User: What surface does the binder cover on this target, a bacterial VOC domain-containing protein?

Target: MLASEAASDLAILNGTLHHIGVATPNALLDSKEWQLTFGLTAVSDIIYDPIPKVRVLFLSDGRKNGTLIELVEPASEDSPAGAFLNTKNRFYHVCYEVDDLERALRHVRAQGTLVLEQPMTAVAYAGRRIAWCCTRAGNFVELLERGVPHRASADPGPLVP

Starting minibinder: MTFKERLKELEKEFAGVEYTEQVKYAIAQGEVLAWQKERNVAYYEEEIKNGSGKERKELKKEFKEVKKAFNKQLNRIIGFARDEILANQ

Predicted structure:
């Protein structure tokens, strides 16, 4: 069944832009240039992700819930992010936050988007799940499972990131 | 033939030609896709090895379809690169 029958008004995706990924040979150094030039500031520590072998750093313009810049530094010669260091254009992916990752994947697959890997937890997002996609036009899109809202309760149990 | 091997053939075919930025970017996309394809191959080979009977048969069908989808995109990238290089001669 096509998702359009259940949610043709885009409710399936309910996607918001989380970040734009930019490859860089040195995330800390590049972050200073972004700060000096455009006023963006780091809102994370350097985070190492051992699967693509990258160090990442998130920059913000200070807006609550604004789209971030993710600086992606290859941490080894065999990191796939290193491929973009051979180009002048280092912008190589966008990340969409979605409510329901599996449902979003079924929808984008039905639209002809190649799903590059099954959902998996990601170090950079406190264990929230991600999946990578490649559109028919060749654009990389990361889908990030939106965190479950923590609800205030009479028994405020542990908050999960 | 792997994507890396196809790139080497492209470099030999167009020895001495400076690639445009569009070609360089497409090649970078292909390198990421090839990396993802290898991860998918490893995943399916392990799952098929550990599966049995009907489950294994379904996984083999999925694996074939996944490989076909990756190869389609990688072929498009090589084709685009070749066409773009020729158009700029």
């Amino acid at each position: 069944m096509l998702a359009s029958e259940a949610a043709s008004d885009l409710a399936i995706l309910n996607g918001t832009l989380h970040h734009i990924g930019v490859a860089t040979p040195n995330a800390l150094l590049d972050s200073k240039e972004w700060q000096l030039t455009f006023g963006l500031t780091a809102v994370s520590d350097i985070i190492y992700d051992p699967i693509p072998k990258v160090r990442v750093l998130f920059l913000s313009d200070g807006r609550k819930n604004g789209t971030l810049i993710e600086l992606v530094e290859p941490a080894s010669e065999d990191s796939p992010a290193g491929a973009f260091l051979n180009t002048k254009n280092r912008f190589y992916h966008v990340c969409y936050e979605v409510d329901d990752l599996e449902r979003a994947l079924r929808h984008v697959r039905a639209q002809g988007t190649l799903v590059l890997e099954q959902p998996m937890t990601a170090v950079a997002y406190a264990g929230r799940r991600i999946a990578w996609c490649c559109t028919r036009a060749g654009n990389f899109v990361e889908l990030l499972e939106r965190g479950v809202p923590h609800r205030a309760s009479a028994d405020p149990g542990p908050l999960v990131p | 033939m792997t994507f890396k091997e196809r790139l080497k053939e492209l470099e030999k075919e167009f020895a001495g030609v400076e690639y445009t930025e569009q070609v360089k970017y497409a090649i970078a996309q292909g390198e990421v896709l090839a990396w993802q394809k290898e991860r998918n191959v490893a995943y399916y080979e392990e799952e098929i090895k550990n599966g049995s009977g009907k489950e294994r048969k379904e996984l083999k069908k999925e694996f074939k379809e996944v490989k076909k989808a990756f190869n389609k995109q990688l072929n498009r990238i090589i084709g685009f690169a070749r066409d773009e290089i020729l158009a700029n001669q």

Reply: It covers a largely hydrophobic patch, made up of the target's helical Pro80, Ala83 and Phe84, strand residues Cys134 and Phe140, and loop residues including Leu114 and Leu116. The binder meets it with its second and third helices. All structures and binding changes here are computed, not measured in the lab.

User: The first mutation is lysine 24 to arginine. The binder's Lys24, in the second helix, only grazes the target's Asn86 and Thr87. Is the variant predicted to bind tighter or looser than the starting design?

Reply: Neither; predicted affinity is about the same. Arginine keeps the positive charge and the same glancing contact. The starting design remains the incumbent, the best so far, on which each new variant is built.

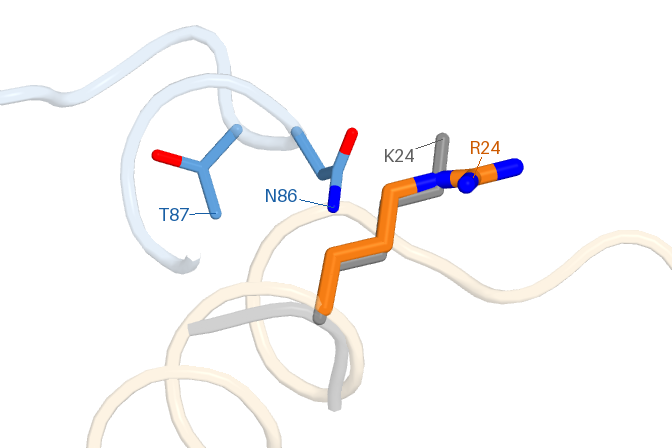
Lysine 24 to arginine beside the target's Asn86 and Thr87, with the old side chain gray, the new one orange and target residues blue. Here and below, any dashes link polar atoms that lie close in one sampled model; a bond that most other predictions lack is treated as absent in the text.

User: Phe70, in the binder's third helix, rests against the target's Leu114 and Leu116. Is phenylalanine 70 to aspartate harmful or helpful?

Reply: Very harmful, by prediction, so it is dropped. Aspartate only brushes the target's Val115 and Leu116, and the binder's Gln73 loses a hydrogen bond to the target's Thr135 backbone. A short, charged side chain probably cannot replace a ring against leucines, despite new contacts elsewhere.

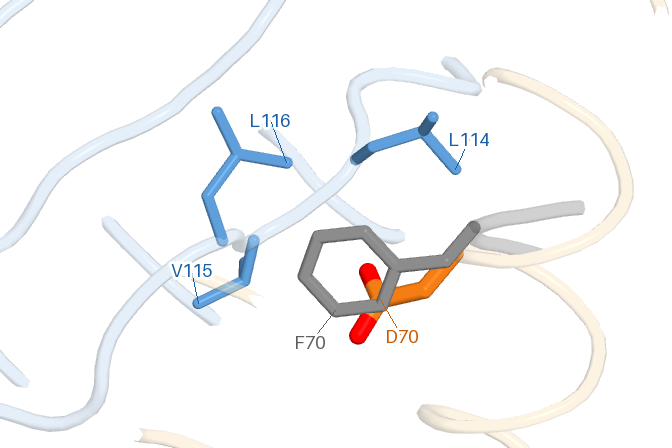
Phenylalanine 70 to aspartate, with the target's Leu114, Val115 and Leu116.

User: The binder's Arg39, in the second helix, forms a salt bridge with the target's Glu117. With arginine 39 to tyrosine, does the variant bind less well than the incumbent?

Reply: Yes, less well in the prediction, and Arg39 stays. Tyrosine lies against the target's Ile51 instead, which seemingly does not make up for the lost charge pair.

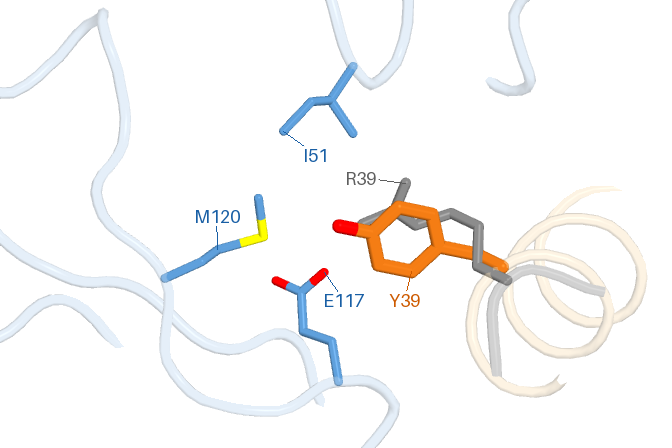
Arginine 39 to tyrosine, with the target's Ile51, Glu117 and Met120.

User: Gln29, in the same binder helix, touches the target's Phe84 and Phe140 and hydrogen-bonds to its Gly138 backbone. Tell me whether glutamine 29 to leucine gains or loses affinity.

Reply: It loses a great deal of predicted affinity and is discarded. Leucine still touches both rings but cannot make the hydrogen bond. Even among hydrophobic neighbours, that backbone group probably needs a polar partner.

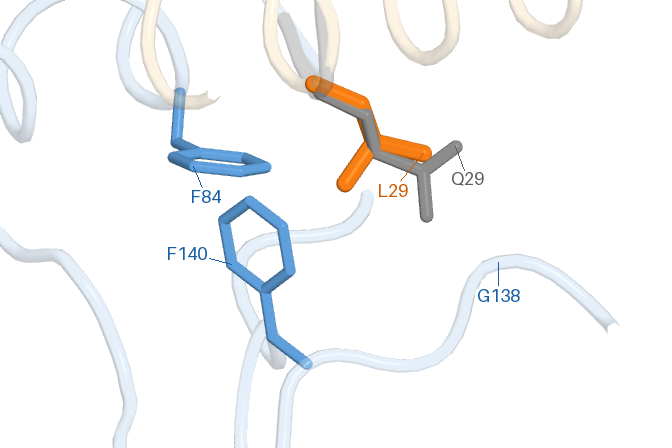
Glutamine 29 to leucine, with the target's Phe84, Gly138 and Phe140.

User: Earlier in that helix, the binder's Glu21 leans on the target's Lys88 and hydrogen-bonds to its backbone. Is the glutamate 21 to glutamine variant a tighter or a looser binder?

Reply: Neither; modelled affinity matches the incumbent, which stays. Glutamine preserves both interactions, suggesting that the negative charge is dispensable.

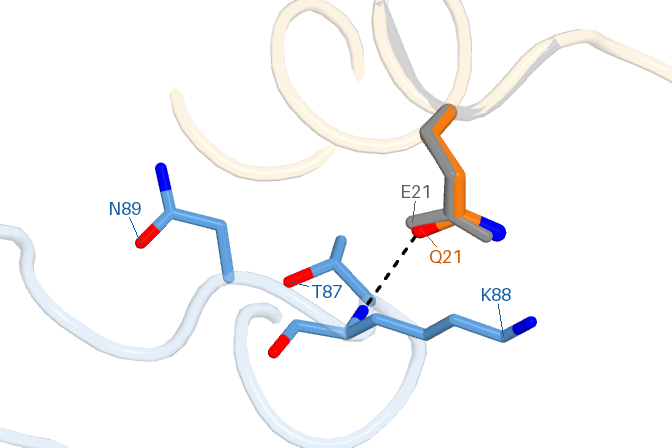
Glutamate 21 to glutamine, with the target's Thr87, Lys88 and Asn89.

User: Back to the binder's Lys24, at the fringe of the target's Asn86 and Thr87. Is lysine 24 to serine harmful or helpful?

Reply: Neither, the prediction suggests, so lysine remains. Serine skims the same residues, and the binder's Glu21 adds a hydrogen bond to the target's Asn89 backbone. Length and charge both seem unimportant at position 24.

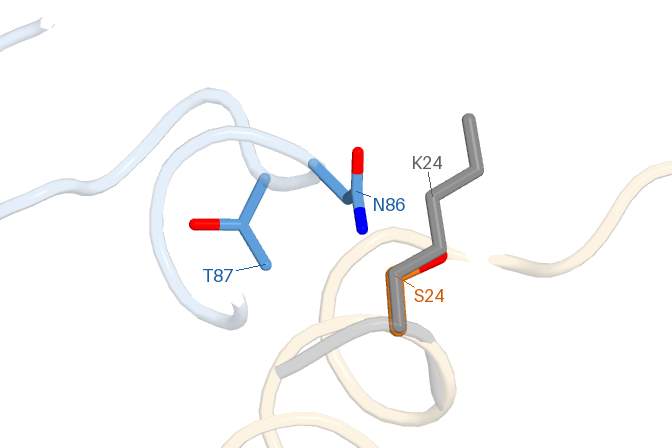
Lysine 24 to serine, with the target's Asn86 and Thr87.

User: Phenylalanine 70 to asparagine replaces the binder's ring against the target's Leu114 and Leu116. Does this variant bind less well?

Reply: Yes, it is predicted to, and Phe70 stays. Asparagine hardly reaches either leucine. It is neutral and costs less than aspartate did, so losing the ring probably hurts in itself, with a charge adding to the damage.

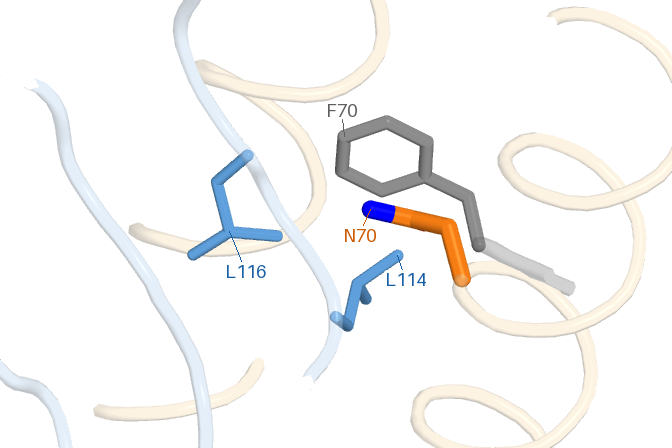
Phenylalanine 70 to asparagine, with the target's Leu114 and Leu116.

User: The binder's Leu33, in the second helix, sits against the target's Leu116, Cys134 and Phe140. Does leucine 33 to valine gain or lose affinity?

Reply: It gains predicted affinity and becomes the incumbent. Valine keeps the contacts with Leu116 and Phe140, while the binder's Gln73 now meets the target's Leu114 and Cys134. A smaller hydrophobic side chain may let the neighbouring helix settle closer.

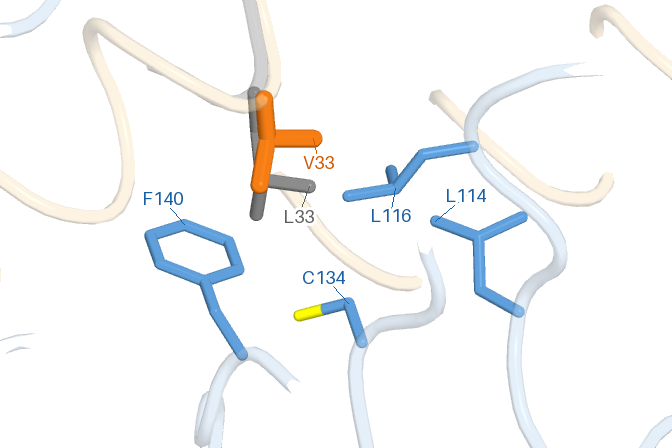
Leucine 33 to valine, with the target's Leu114, Leu116, Cys134 and Phe140.

User: One turn along, the binder's Gln36 touches the target's Leu116. Does glutamine 36 to tryptophan make binding tighter or looser?

Reply: Tighter, as modelled, and Trp36 joins Val33 in the incumbent. The broad ring spans the target's Leu116, Glu117 and Trp132, probably burying more hydrophobic surface. The binder's Arg39 loses its salt bridge, so that pair is not essential in this setting.

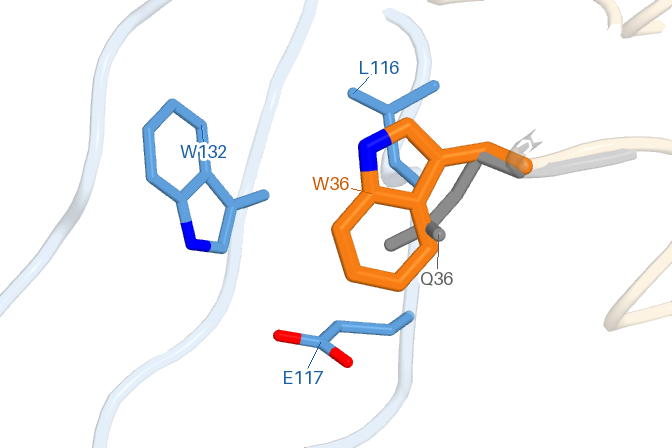
Glutamine 36 to tryptophan, with the target's Leu116, Glu117 and Trp132.

User: The binder's Ala28, also in the second helix, nestles against the target's Ala83 and Phe84. Is alanine 28 to threonine harmful or helpful?

Reply: Harmful, according to the prediction, so alanine stays. Threonine also reaches the target's Thr87, but the binder's Gln29 loses contact with Phe84, and its Glu31 with Ala83. The branched side chain probably props the helices apart.

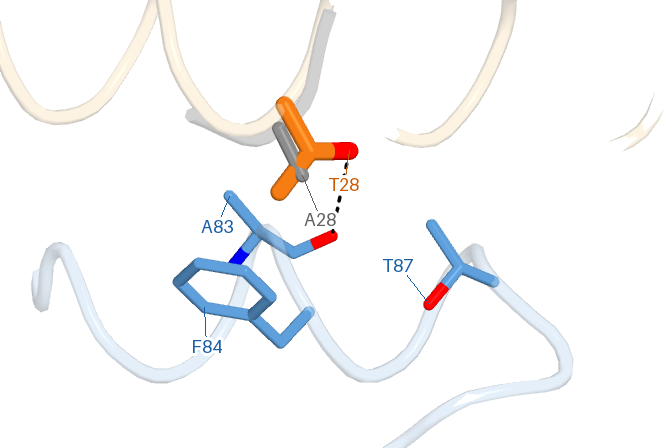
Alanine 28 to threonine, with the target's Ala83, Phe84 and Thr87.

User: Glu45, further along that binder helix, has no lasting contact with the target. Does the glutamate 45 to lysine variant bind less well?

Reply: No, it is expected to bind just as well, and the incumbent stands. Lysine makes no lasting contact either, which likely explains why reversing the charge matters so little.

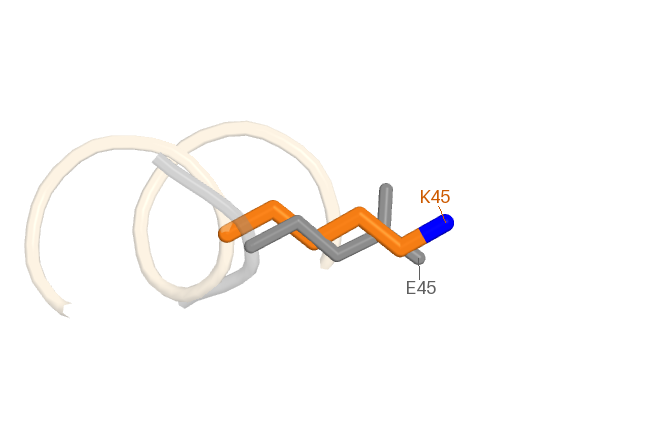
Glutamate 45 to lysine, with no target residue near enough to draw.

User: The binder's Arg76, in the third helix, lies against the target's Arg136, putting like charges close together. Tell me whether arginine 76 to glutamate gains or loses affinity.

Reply: Neither; computed affinity is essentially unchanged, and arginine remains. Glutamate only grazes Arg136, forming no salt bridge, and the binder's Gln73 loses touch with the target's Cys134. Lost contact may offset any relief from repulsion.

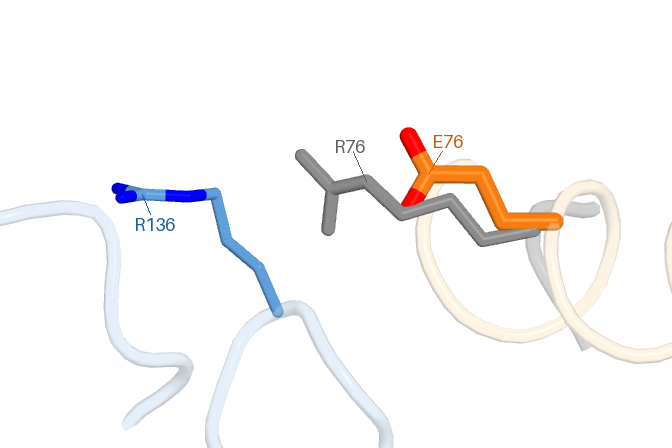
Arginine 76 to glutamate, with the target's Arg136.

User: Ala69, in the same binder helix, just brushes the target's Leu114. Is the alanine 69 to glutamine variant tighter or looser?

Reply: Neither; it matches the incumbent in prediction and is not adopted. Glutamine's contact is equally faint, so this rim position seems to have room without offering a reward.

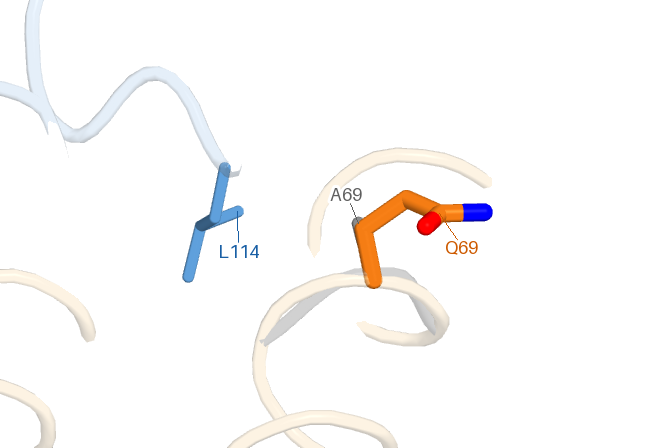
Alanine 69 to glutamine, with the target's Leu114.

User: Is phenylalanine 70 to tyrosine, where the binder rests on the target's Leu114 and Leu116, harmful or helpful?

Reply: Neither, apparently, in the model, so Phe70 stays. Tyrosine keeps both contacts and hydrogen-bonds to the Leu116 backbone, and the binder's Arg39 regains its salt bridge, all without clear benefit. Given the aspartate and asparagine results, the ring is probably what counts.

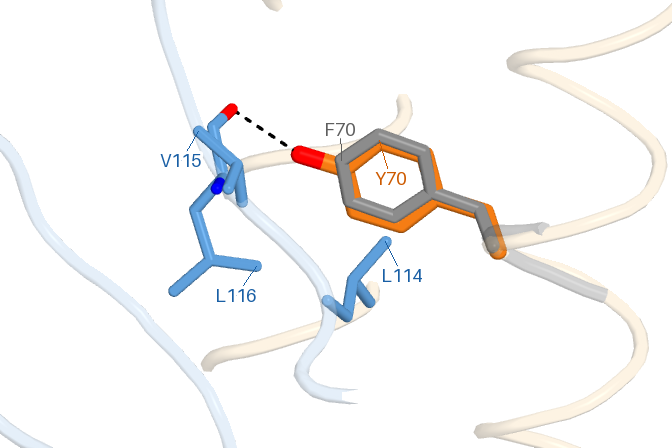
Phenylalanine 70 to tyrosine, with the target's Leu114, Val115 and Leu116.

User: The binder's Gln73 now touches the target's Leu114 and Cys134 and hydrogen-bonds to the backbone of Thr135 and Arg136. Does the glutamine 73 to methionine variant bind less well?

Reply: No, about as well by prediction, and glutamine is retained. Methionine gives up the hydrogen bonds but lies against Leu114, Cys134 and Arg136, and the Arg39 salt bridge again returns. Nonpolar contact may compensate for the polar bonds here.

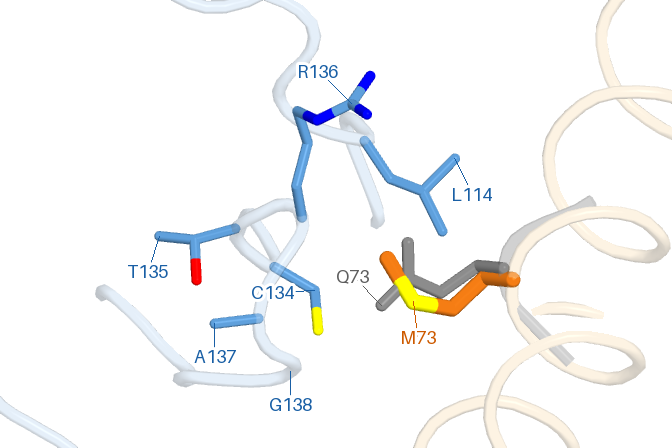
Glutamine 73 to methionine, with the target's Leu114, Cys134, Thr135, Arg136, Ala137 and Gly138.

User: The binder's Gln29 fits against the target's Phe84, Gly138 and Phe140, still bonded to the Gly138 backbone. Does glutamine 29 to asparagine gain or lose affinity?

Reply: It loses predicted affinity and is set aside. Asparagine touches both rings but misses Gly138, and the binder's Gln73 loses its bond to the target's Arg136. Together with the leucine result, this suggests that position 29 needs both an amide and the length to deliver it.

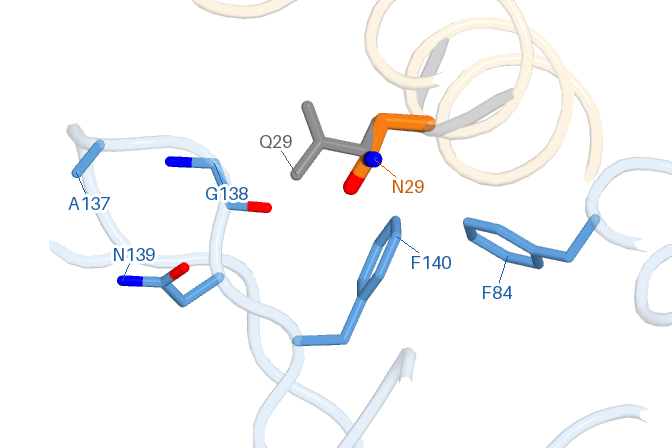
Glutamine 29 to asparagine, with the target's Phe84, Ala137, Gly138, Asn139 and Phe140.

User: The binder's Ala26, in the second helix, makes no persistent contact with the target. Is the alanine 26 to histidine variant tighter or looser?

Reply: Tighter in the prediction, so His26 enters the incumbent. Histidine makes no persistent contact either. The binder's Phe80 gains contact with the target's Ala137, while its Gln73 loses the bond to Arg136. The effect may be indirect, and the contacts do not really explain it.

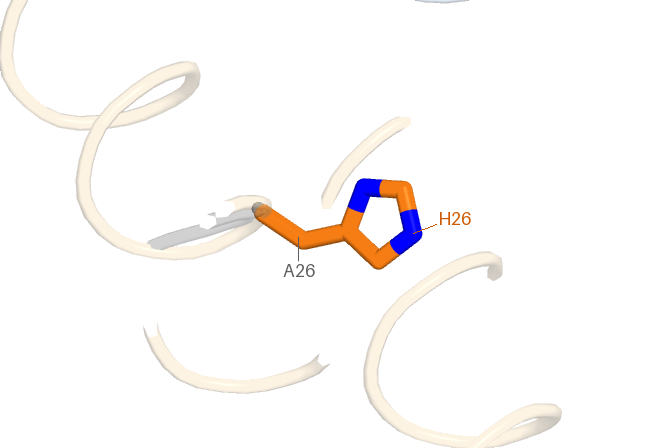
Alanine 26 to histidine, with no target residue near enough to draw.

User: The binder's Val33 now touches the target's Cys134 and Phe140. Is valine 33 to alanine harmful or helpful?

Reply: Neither, as computed, and valine stays. Alanine retains only Phe140, but the binder's Gln73 recovers its bond to the target's Arg136 and its Ile77 meets Gly138. Neighbours may compensate, consistent with this site suiting side chains smaller than leucine.

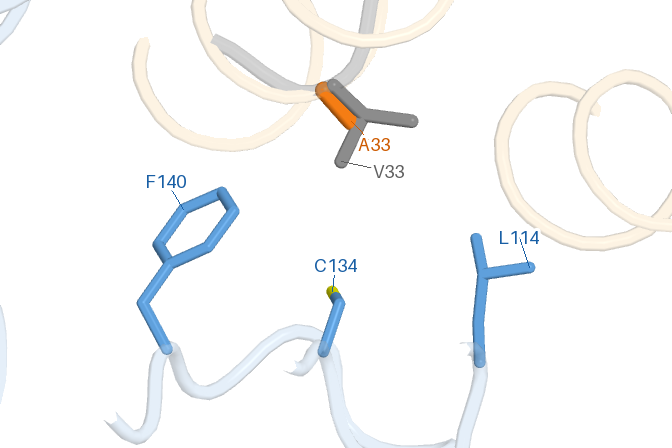
Valine 33 to alanine, with the target's Leu114, Cys134 and Phe140.

User: Which design is best overall?

Reply: The one combining leucine 33 to valine, glutamine 36 to tryptophan and alanine 26 to histidine. It is predicted to bind far better than the starting design, with a confidently modelled interface.

Final design: MTFKERLKELEKEFAGVEYTEQVKYHIAQGEVVAWWKERNVAYYEEEIKNGSGKERKELKKEFKEVKKAFNKQLNRIIGFARDEILANQ

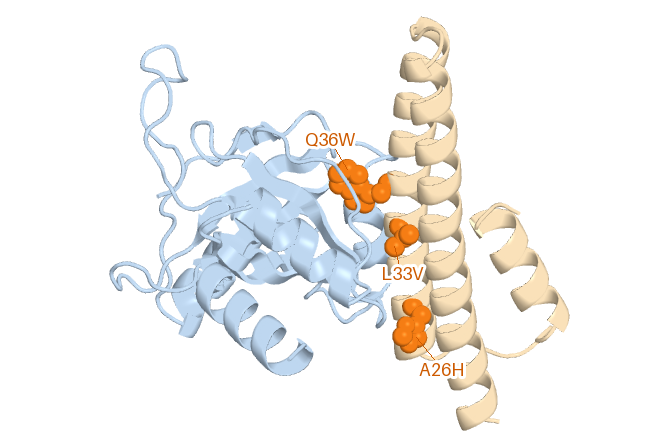
The whole final complex, with the target pale blue, the binder pale orange and side chains that differ from the start as orange spheres.

User: What does this target want from a binder?

Reply: The predictions favor hydrophobic side chains sized to each site. On the binder, that means an aromatic ring at 70 against the target's Leu114 and Leu116, tryptophan at 36 reaching its Trp132, valine or alanine at 33 over its Phe140, and alanine at 28 against its helix. They also favor glutamine at 29, bonded to the target's Gly138 backbone, and histidine at 26, for unclear reasons. The binder's Tyr25, Val32 and Trp35 contribute to the modelled interface too, but are untested.

Binder positions 21, 24, 45, 69, 73 and 76 tolerate the mutations tried, without gain. The predictions argue against short polar side chains at 70, especially charged ones, added bulk at 28, tyrosine in place of Arg39, and replacements at 29 that give up the backbone hydrogen bond.